Scientist: The target is a bacterial DUF1579 domain-containing protein: MLAQTLNPFESESSEQSLEVEAGLKAPKDFDFMIGHWQVKHRRLKKRLENCQEWYEFDGTSSTIKTLGGFGNLEDNLLNLSEAYPEESYRALALRSFNEMTQTWSIWWLDARFPDALETPVTGRFTQGIGLFYANDVLHGQNIKVRFKWISSAKSPRWEQAFSTDDGTTWETNWIMEFSPL

The starting minibinder is: MSEYSRRNLRRLARRVRERPSPQAADLRASMTPEEKEIVRLMPAGRTTPAQEEQLRKAIRYGVL

Modelled complex:
């Protein structure tokens, strides 16, 4: 039989010491996202055609810290169509910070394709704006993908954009606007 | 891609093609010729793995 004794001084001190060592480099960049949100989604009706028409749908989002503060996990519910509730789906965003490069990686997992963990976007925040990039090919077209996060305590915002000219010009095609639950 | 994911992709392709809503009609009108072909062939099981992956990506990015 093993008896565990709690040493209040050492337990509290040890925990603070460990968190201070990792926490001196632990990023606070995504702290604004920790919590529960209503989300208004907008998606561009026609991509890469200078389209100005959008459609909207609602969703929710919940983000918790992971990896001892060096990551977070967001669980999204996307209510794509009120008329067709079966079109609703969930997706995860897993984010982790690399201390060596001082960058975040963001992976997306769409529950409709549970074995297709996406290539991550990578990037960082500067003055409350996070820019994250990946290269991809879509229908034989080379694209660069950009995620943009706009930090806010009350109304965070996320945007997805494509570039077909290696980042010279960008077309935003999906926007998420967050408000507290 | 797993058979489970392929079955889901086939279902989604059918819905894109057949959904009567104005929003779905806008999506159908905005598809590239390649996407229209893939969406047409997917329910019949006549797509290559590369075509399936292209459709999956378009759906994942929310552009279809």
């Amino acid at each position: 039989m093993l008896a565990q004794t709690l040493n209040p001084f050492e337990s509290e001190s040890s925990e603070q010491s460990l968190e201070v060592e990792a926490g001196l480099k632990a990023p606070k960049d995504f702290d604004f996202m920790i919590g529960h949100w209503q989300v208004k989604h907008r998606r561009l009706k026609k991509r890469l055609e200078n389209c100005q028409e959008w459609y909207e749908f609602d969703g929710t989002s919940s983000t918790i810290k992971t990896l001892g503060g060096f990551g977070n996990l967001e669980d999204n519910l996307l209510n794509l169509s009120e008329a067709y509730p079966e079109e609703s789906y969930r997706a995860l965003a897993l984010r982790s910070f690399n201390e060596m490069t001082q960058t975040w990686s963001i992976w997306w997992l769409d529950a409709r394709f549970p074995d297709a963990l996406e290539t991550p976007v990578t990037g960082r925040f500067t003055q409350g704006i996070g820019l994250f990039y990946a290269n991809d090919v879509l229908h034989g077209q080379n694209i660069k993908v950009r995620f943009k996060w706009i930090s806010s305590a009350k109304s965070p915002r996320w945007e997805q954009a494509f570039s077909t000219d290696d980042g010279t010009t960008w077309e935003t095609n999906w926007i998420m606007e967050f408000s507290p639950l | 891609m797993s058979e489970y994911s392929r079955r889901n992709l086939r279902r989604l392709a059918r819905r894109v093609r057949e959904r009567p809503s104005p929003q779905a009609a806008d999506l159908r009108a905005s598809m590239t010729p390649e996407e229209k072909e893939i969406v047409r062939l997917m329910p019949a099981g006549r797509t290559t793995p590369a075509q399936e992956e292209q459709l999956r990506k378009a759906i994942r990015y929310g552009v279809l």

Colleague: The structures and binding effects, however plausible, are all computed rather than measured.

Scientist: What do R19M and E34K do to the binder?

Colleague: The modelled interface deteriorates, so the start remains our baseline. In a binder loop, R19 lies against the target's Y84 and forms a salt bridge with its E87; uncharged methionine keeps neither contact. In helix 3, K34 loses the contact glutamate makes with target H139. Either edit could be responsible.

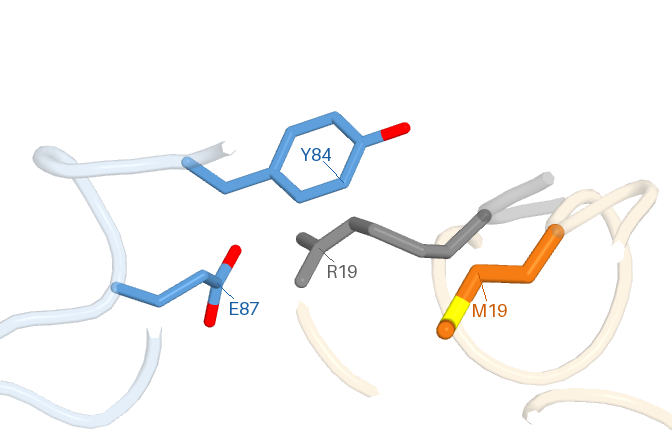
R19M near target Y84 and E87, with the old side chain gray, the new one orange and target residues blue. In every panel, a dashed line is a polar contact in that particular model; the text goes by what most predictions agree on, which may be fewer bonds.

Scientist: How about P20A in that loop, with R56I in helix 4?

Colleague: They are predicted to boost binding, and both carry forward. Alanine gives up a faint contact with target Y84, which the binder's S21 now meets. Isoleucine stays against target F113 but loses arginine's contact with A116 and salt bridge to E118. Binder S30 gains a backbone hydrogen bond to target R47, but these mixed changes don't clearly explain the improvement.

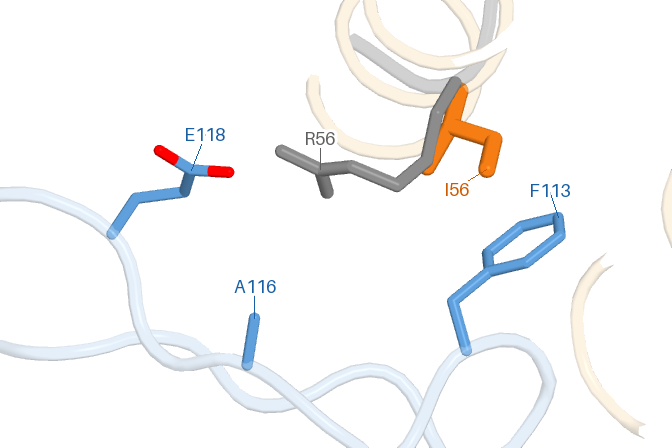
R56I beside target F113, A116 and E118.

Scientist: And I56H with R60K, both in helix 4?

Colleague: That variant is expected to be a weaker binder and is dropped. Histidine still meets target F113. Lysine keeps the salt bridge to target E118 but loses arginine's contacts with D110 and F113. Positive charge alone may not replace arginine's broad, flat tip, though histidine could share the blame.

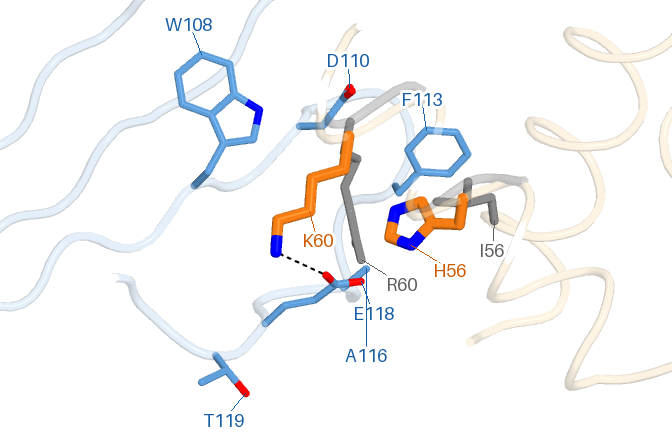
R60K and I56H among target D110, F113 and E118.

Scientist: What happens with S5M in helix 1 and Q54R in helix 4?

Colleague: The pair is predicted to diminish binding, so the baseline stands. Methionine spreads over target F113, P114 and D115 but lacks serine's hydrogen bond to D115. R54 only grazes target L138, losing glutamine's hydrogen bond to the H139 backbone. The added packing may not repay those polar losses.

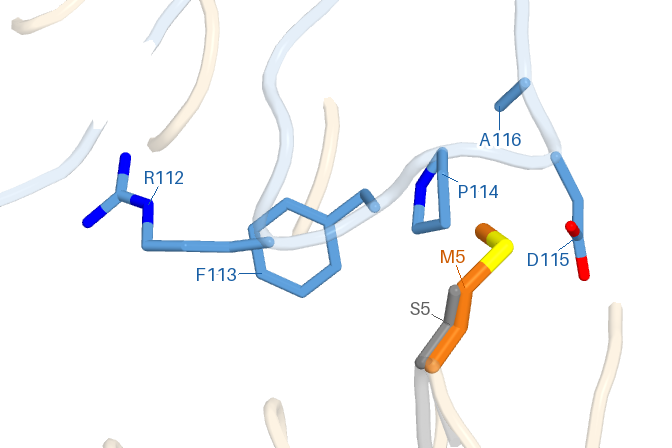
S5M beside target F113, P114 and D115.

Scientist: What about S5L with R60V?

Colleague: The modelled interface deteriorates, and neither is kept. Leucine retains contact with target F113, and valine with D110, F113 and E118. But neither hydrocarbon side chain can supply the former hydrogen bond to target D115 or salt bridge to E118, suggesting that these acidic groups favor polar partners.

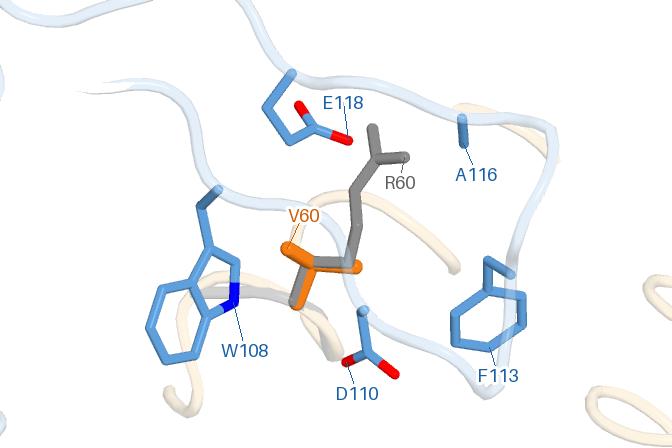
R60V among target D110, F113 and E118.

Scientist: How do Q23E and R28Y fare in helix 2?

Colleague: The modelled interface improves, making this the baseline. Where Q23 only brushes target S81, E23 rests against Y55 and makes a backbone hydrogen bond to it, despite the like charge of target E87 nearby. Position 28 has no lasting target contact before or after. The binder also shifts: its R19 loses salt bridges to target E86 and E87, while its L9 and L12 gain contacts with target F113 and R112, respectively. The new seating may explain the gain, but neither edit can take sole credit.

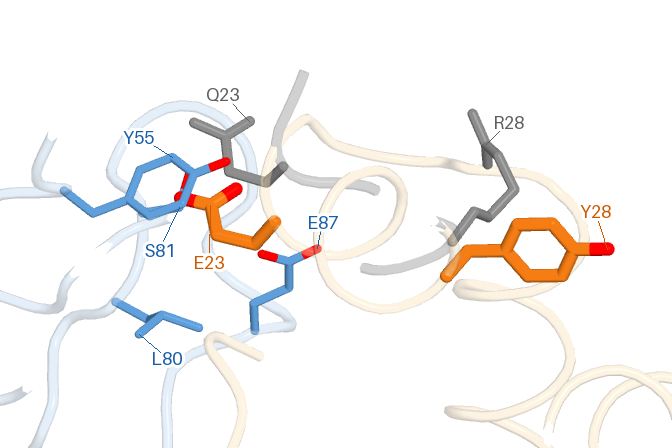
Q23E and R28Y with target Y55, S81 and E87, the old binder overlaid on the new pose.

Scientist: And S30D in helix 2, together with I56M?

Colleague: We expect a weaker binder, so both are discarded. Position 30 trades a marginal contact with target H139 for K45 and K46, while methionine meets target F113 as isoleucine does. Elsewhere, binder L12 loses target R112 and F113, so the cost may lie away from the edits.

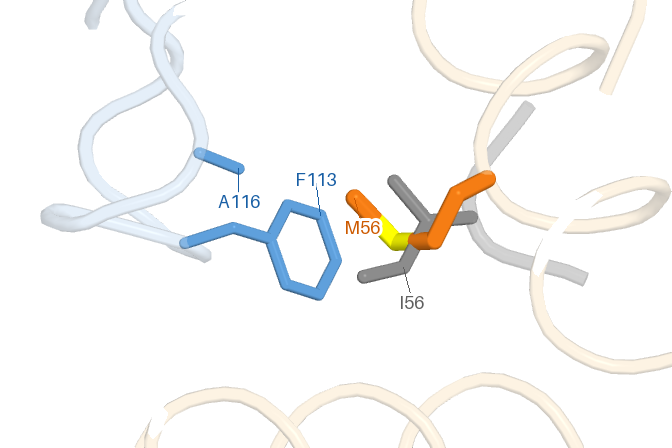
I56M beside target F113 and A116.

Scientist: What about R15A in helix 1 and V63A in the tail?

Colleague: Predicted binding is about the same, and the baseline stays. A15 loses salt bridges to target E86 and E87, while A63 still reaches target K45 and Y55. Those bridges may add little, or a new backbone hydrogen bond from binder G62 to target R43 may compensate.

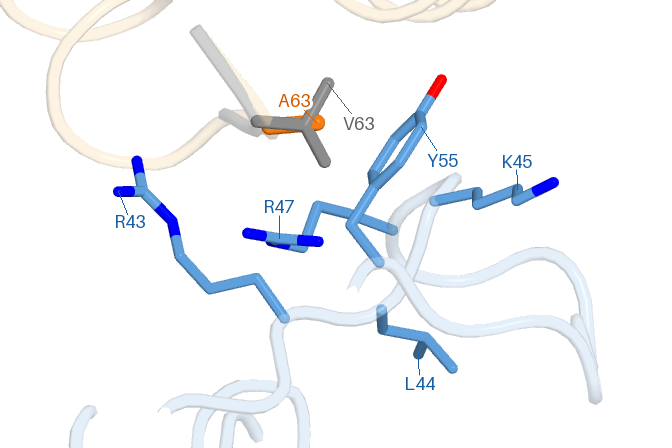
V63A near target R43, K45 and Y55.

Scientist: What comes of combining Q54R and I56R?

Colleague: They are predicted to boost binding and become the baseline. The restored R56 keeps target F113 and regains A116 and the E118 salt bridge; binder K57 now pairs with E118 too. R54 only skims target H139 and G140, but in this pose Q54 has no stable contact to lose. Arginine's combination of packing and charge at 56 is a plausible cause, though it isn't isolated.

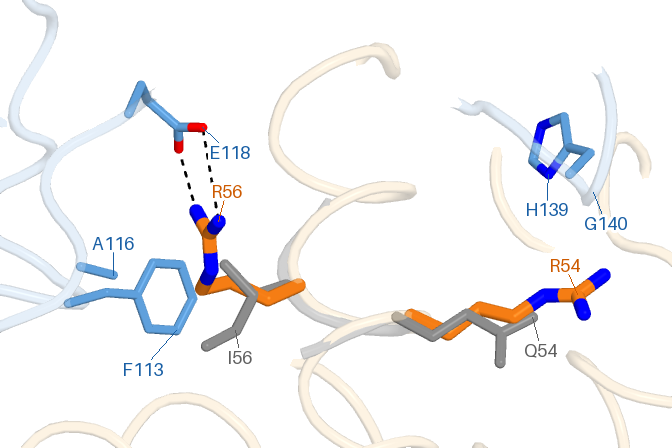
I56R and Q54R with target F113, A116, E118, H139 and G140.

Scientist: And E23P in helix 2 with E35D in helix 3?

Colleague: The modelled interface holds about level, so neither is adopted. Proline stays against target Y55, losing the backbone hydrogen bond but also the like charge near target E87; these effects may cancel. Aspartate, though shorter, preserves glutamate's packing and hydrogen bond with target H139.

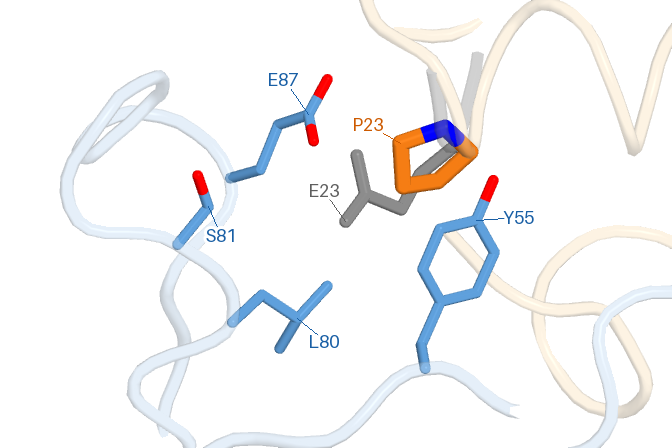
E23P near target Y55 and E87.

Scientist: How about R11V in helix 1, plus R56D?

Colleague: That pair is predicted to diminish binding and is set aside. V11 loses only glancing contacts with target E86 and R112. D56 hardly reaches target F113 and loses A116 and the E118 salt bridge, while binder I59 also leaves F113. A short, negative side chain probably suits this aromatic and acidic patch poorly.

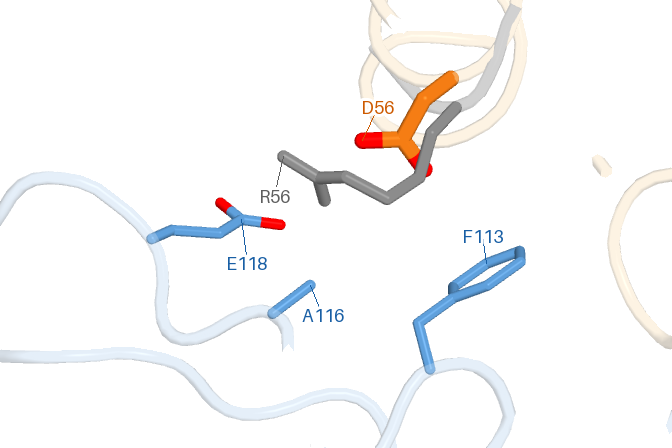
R56D beside target F113, A116 and E118.

Scientist: What do S30E and R54P do?

Colleague: The modelled interface deteriorates, leaving the baseline in place. Unlike serine, E30 forms a salt bridge with target R47 and hydrogen bonds to its backbone and to H139. However, P54 loses arginine's faint contacts, and binder R60 loses target W108 and Q160. Proline lacks a backbone NH and may disturb helix 4 enough to outweigh the gains.

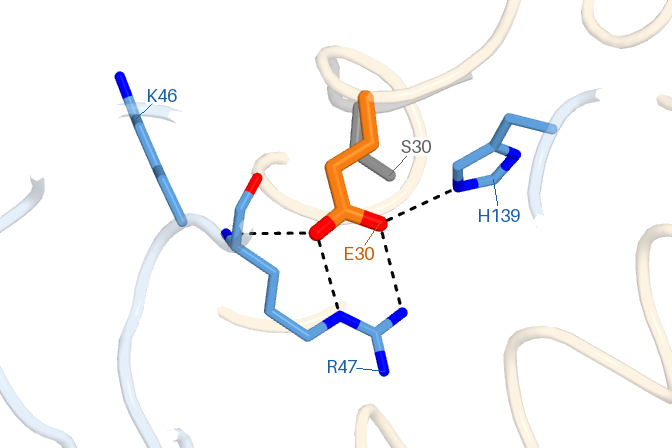
S30E near target K46, R47 and H139.

Scientist: And S21V in the loop, with K57M in helix 4?

Colleague: This is expected to be a weaker binder and isn't retained. Valine keeps target Y84 but cannot make serine's hydrogen bond to E87. Methionine loses lysine's salt bridges to target E118 and D136, only brushing D136 and L138. Either polar loss could matter.

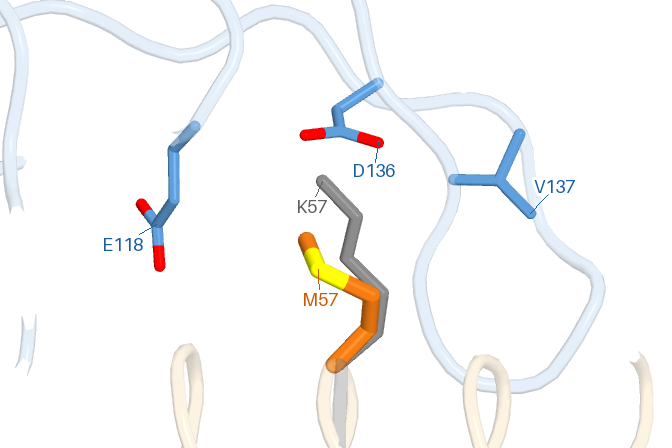
K57M beside target E118, D136 and V137.

Scientist: How do R15A and V63A behave on the current baseline?

Colleague: Predicted binding again scarcely changes, and they aren't kept. A15 gives up the same salt bridges, and A63 now holds target Y55 but not K45. Both larger side chains seem dispensable, at least when trimmed together.

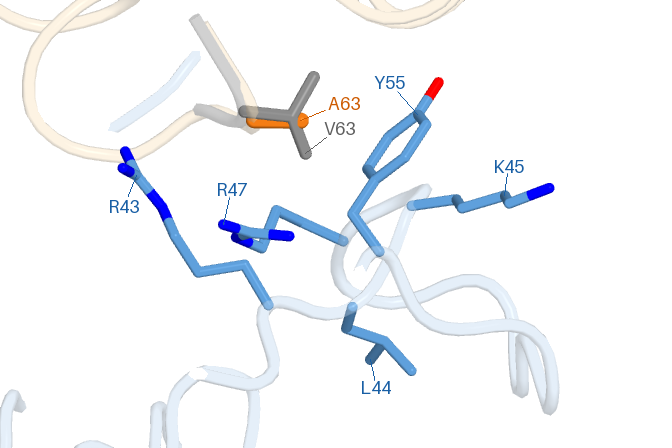
V63A with target K45, R47 and Y55.

Scientist: What about N8I and L12A, both in helix 1?

Colleague: They are predicted to diminish binding, so the baseline remains. Isoleucine touches target R112 but loses asparagine's hydrogen bond to its backbone. Alanine loses leucine's contacts with target R112 and F113, probably because it is too short to cover that surface.

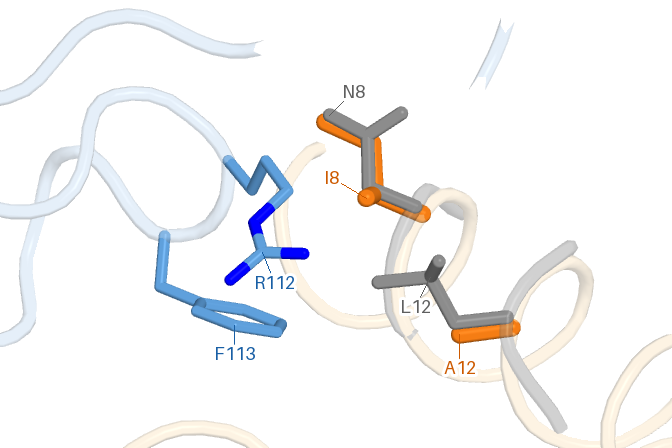
N8I and L12A beside target R112 and F113.

Scientist: And N8A with R15A?

Colleague: The modelled interface is about as good, and the baseline is unchanged. A8 exchanges the hydrogen bond to target R112 for contact with F113, while A15 again loses its salt bridges. Since that hydrogen bond seems expendable, the preceding setback more likely reflects losing L12 or accommodating a branched isoleucine at 8.

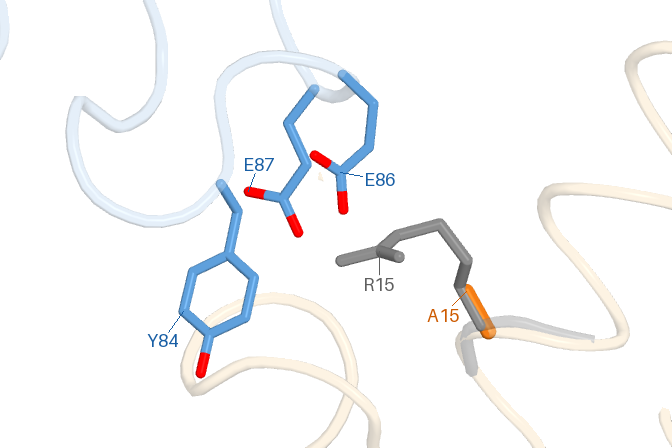
R15A near target Y84, E86 and E87.

Scientist: Which design is best overall?

Colleague: The one carrying P20A, Q23E, R28Y and Q54R, with R56 restored. It is expected to be a far stronger binder than the start, and its interface is predicted with confidence.

Its sequence is: MSEYSRRNLRRLARRVRERASPEAADLYASMTPEEKEIVRLMPAGRTTPAQEERLRKAIRYGVL

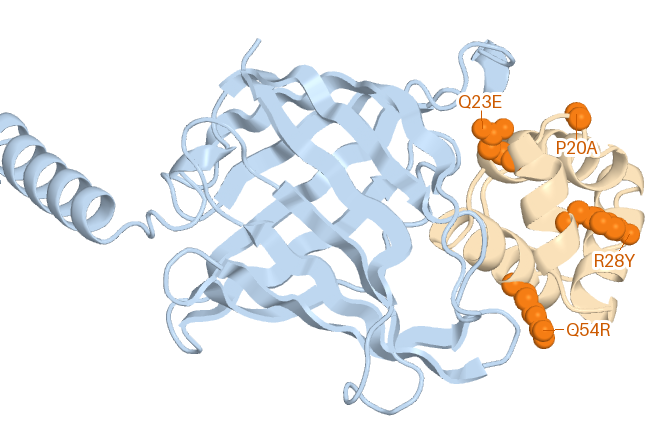
The final complex, with the target pale blue, the binder pale orange and side chains that differ from the start as orange spheres.

Scientist: So what does this target want from a binder?

Colleague: The predictions favor nonpolar cover for target F113, with polar partners for the acidic groups nearby. Binder L9, L12, I59 and R56 provide the cover. Long, positive R56 and K57 pair with target E118, K57 also with D136, and R60 reaches target W108 and Q160. Small hydroxyl side chains at binder 5 and 21 suit target D115 and E87, respectively.

Binder residues 22, 23 and 26 gather around target Y55, and either acidic side chain at 35 serves target H139. The binder's aromatic Y61 lies against target L138, V145 and F162, though no edit tests it. Binder R15 and V63 appear more forgiving.

Because the edits come in pairs, individual roles remain inferences. Still, the predictions argue against an acid at binder 56, proline within helix 4, shortening L12 or R60, and replacing the polar groups at 5, 21, 57 or 60 with nonpolar ones.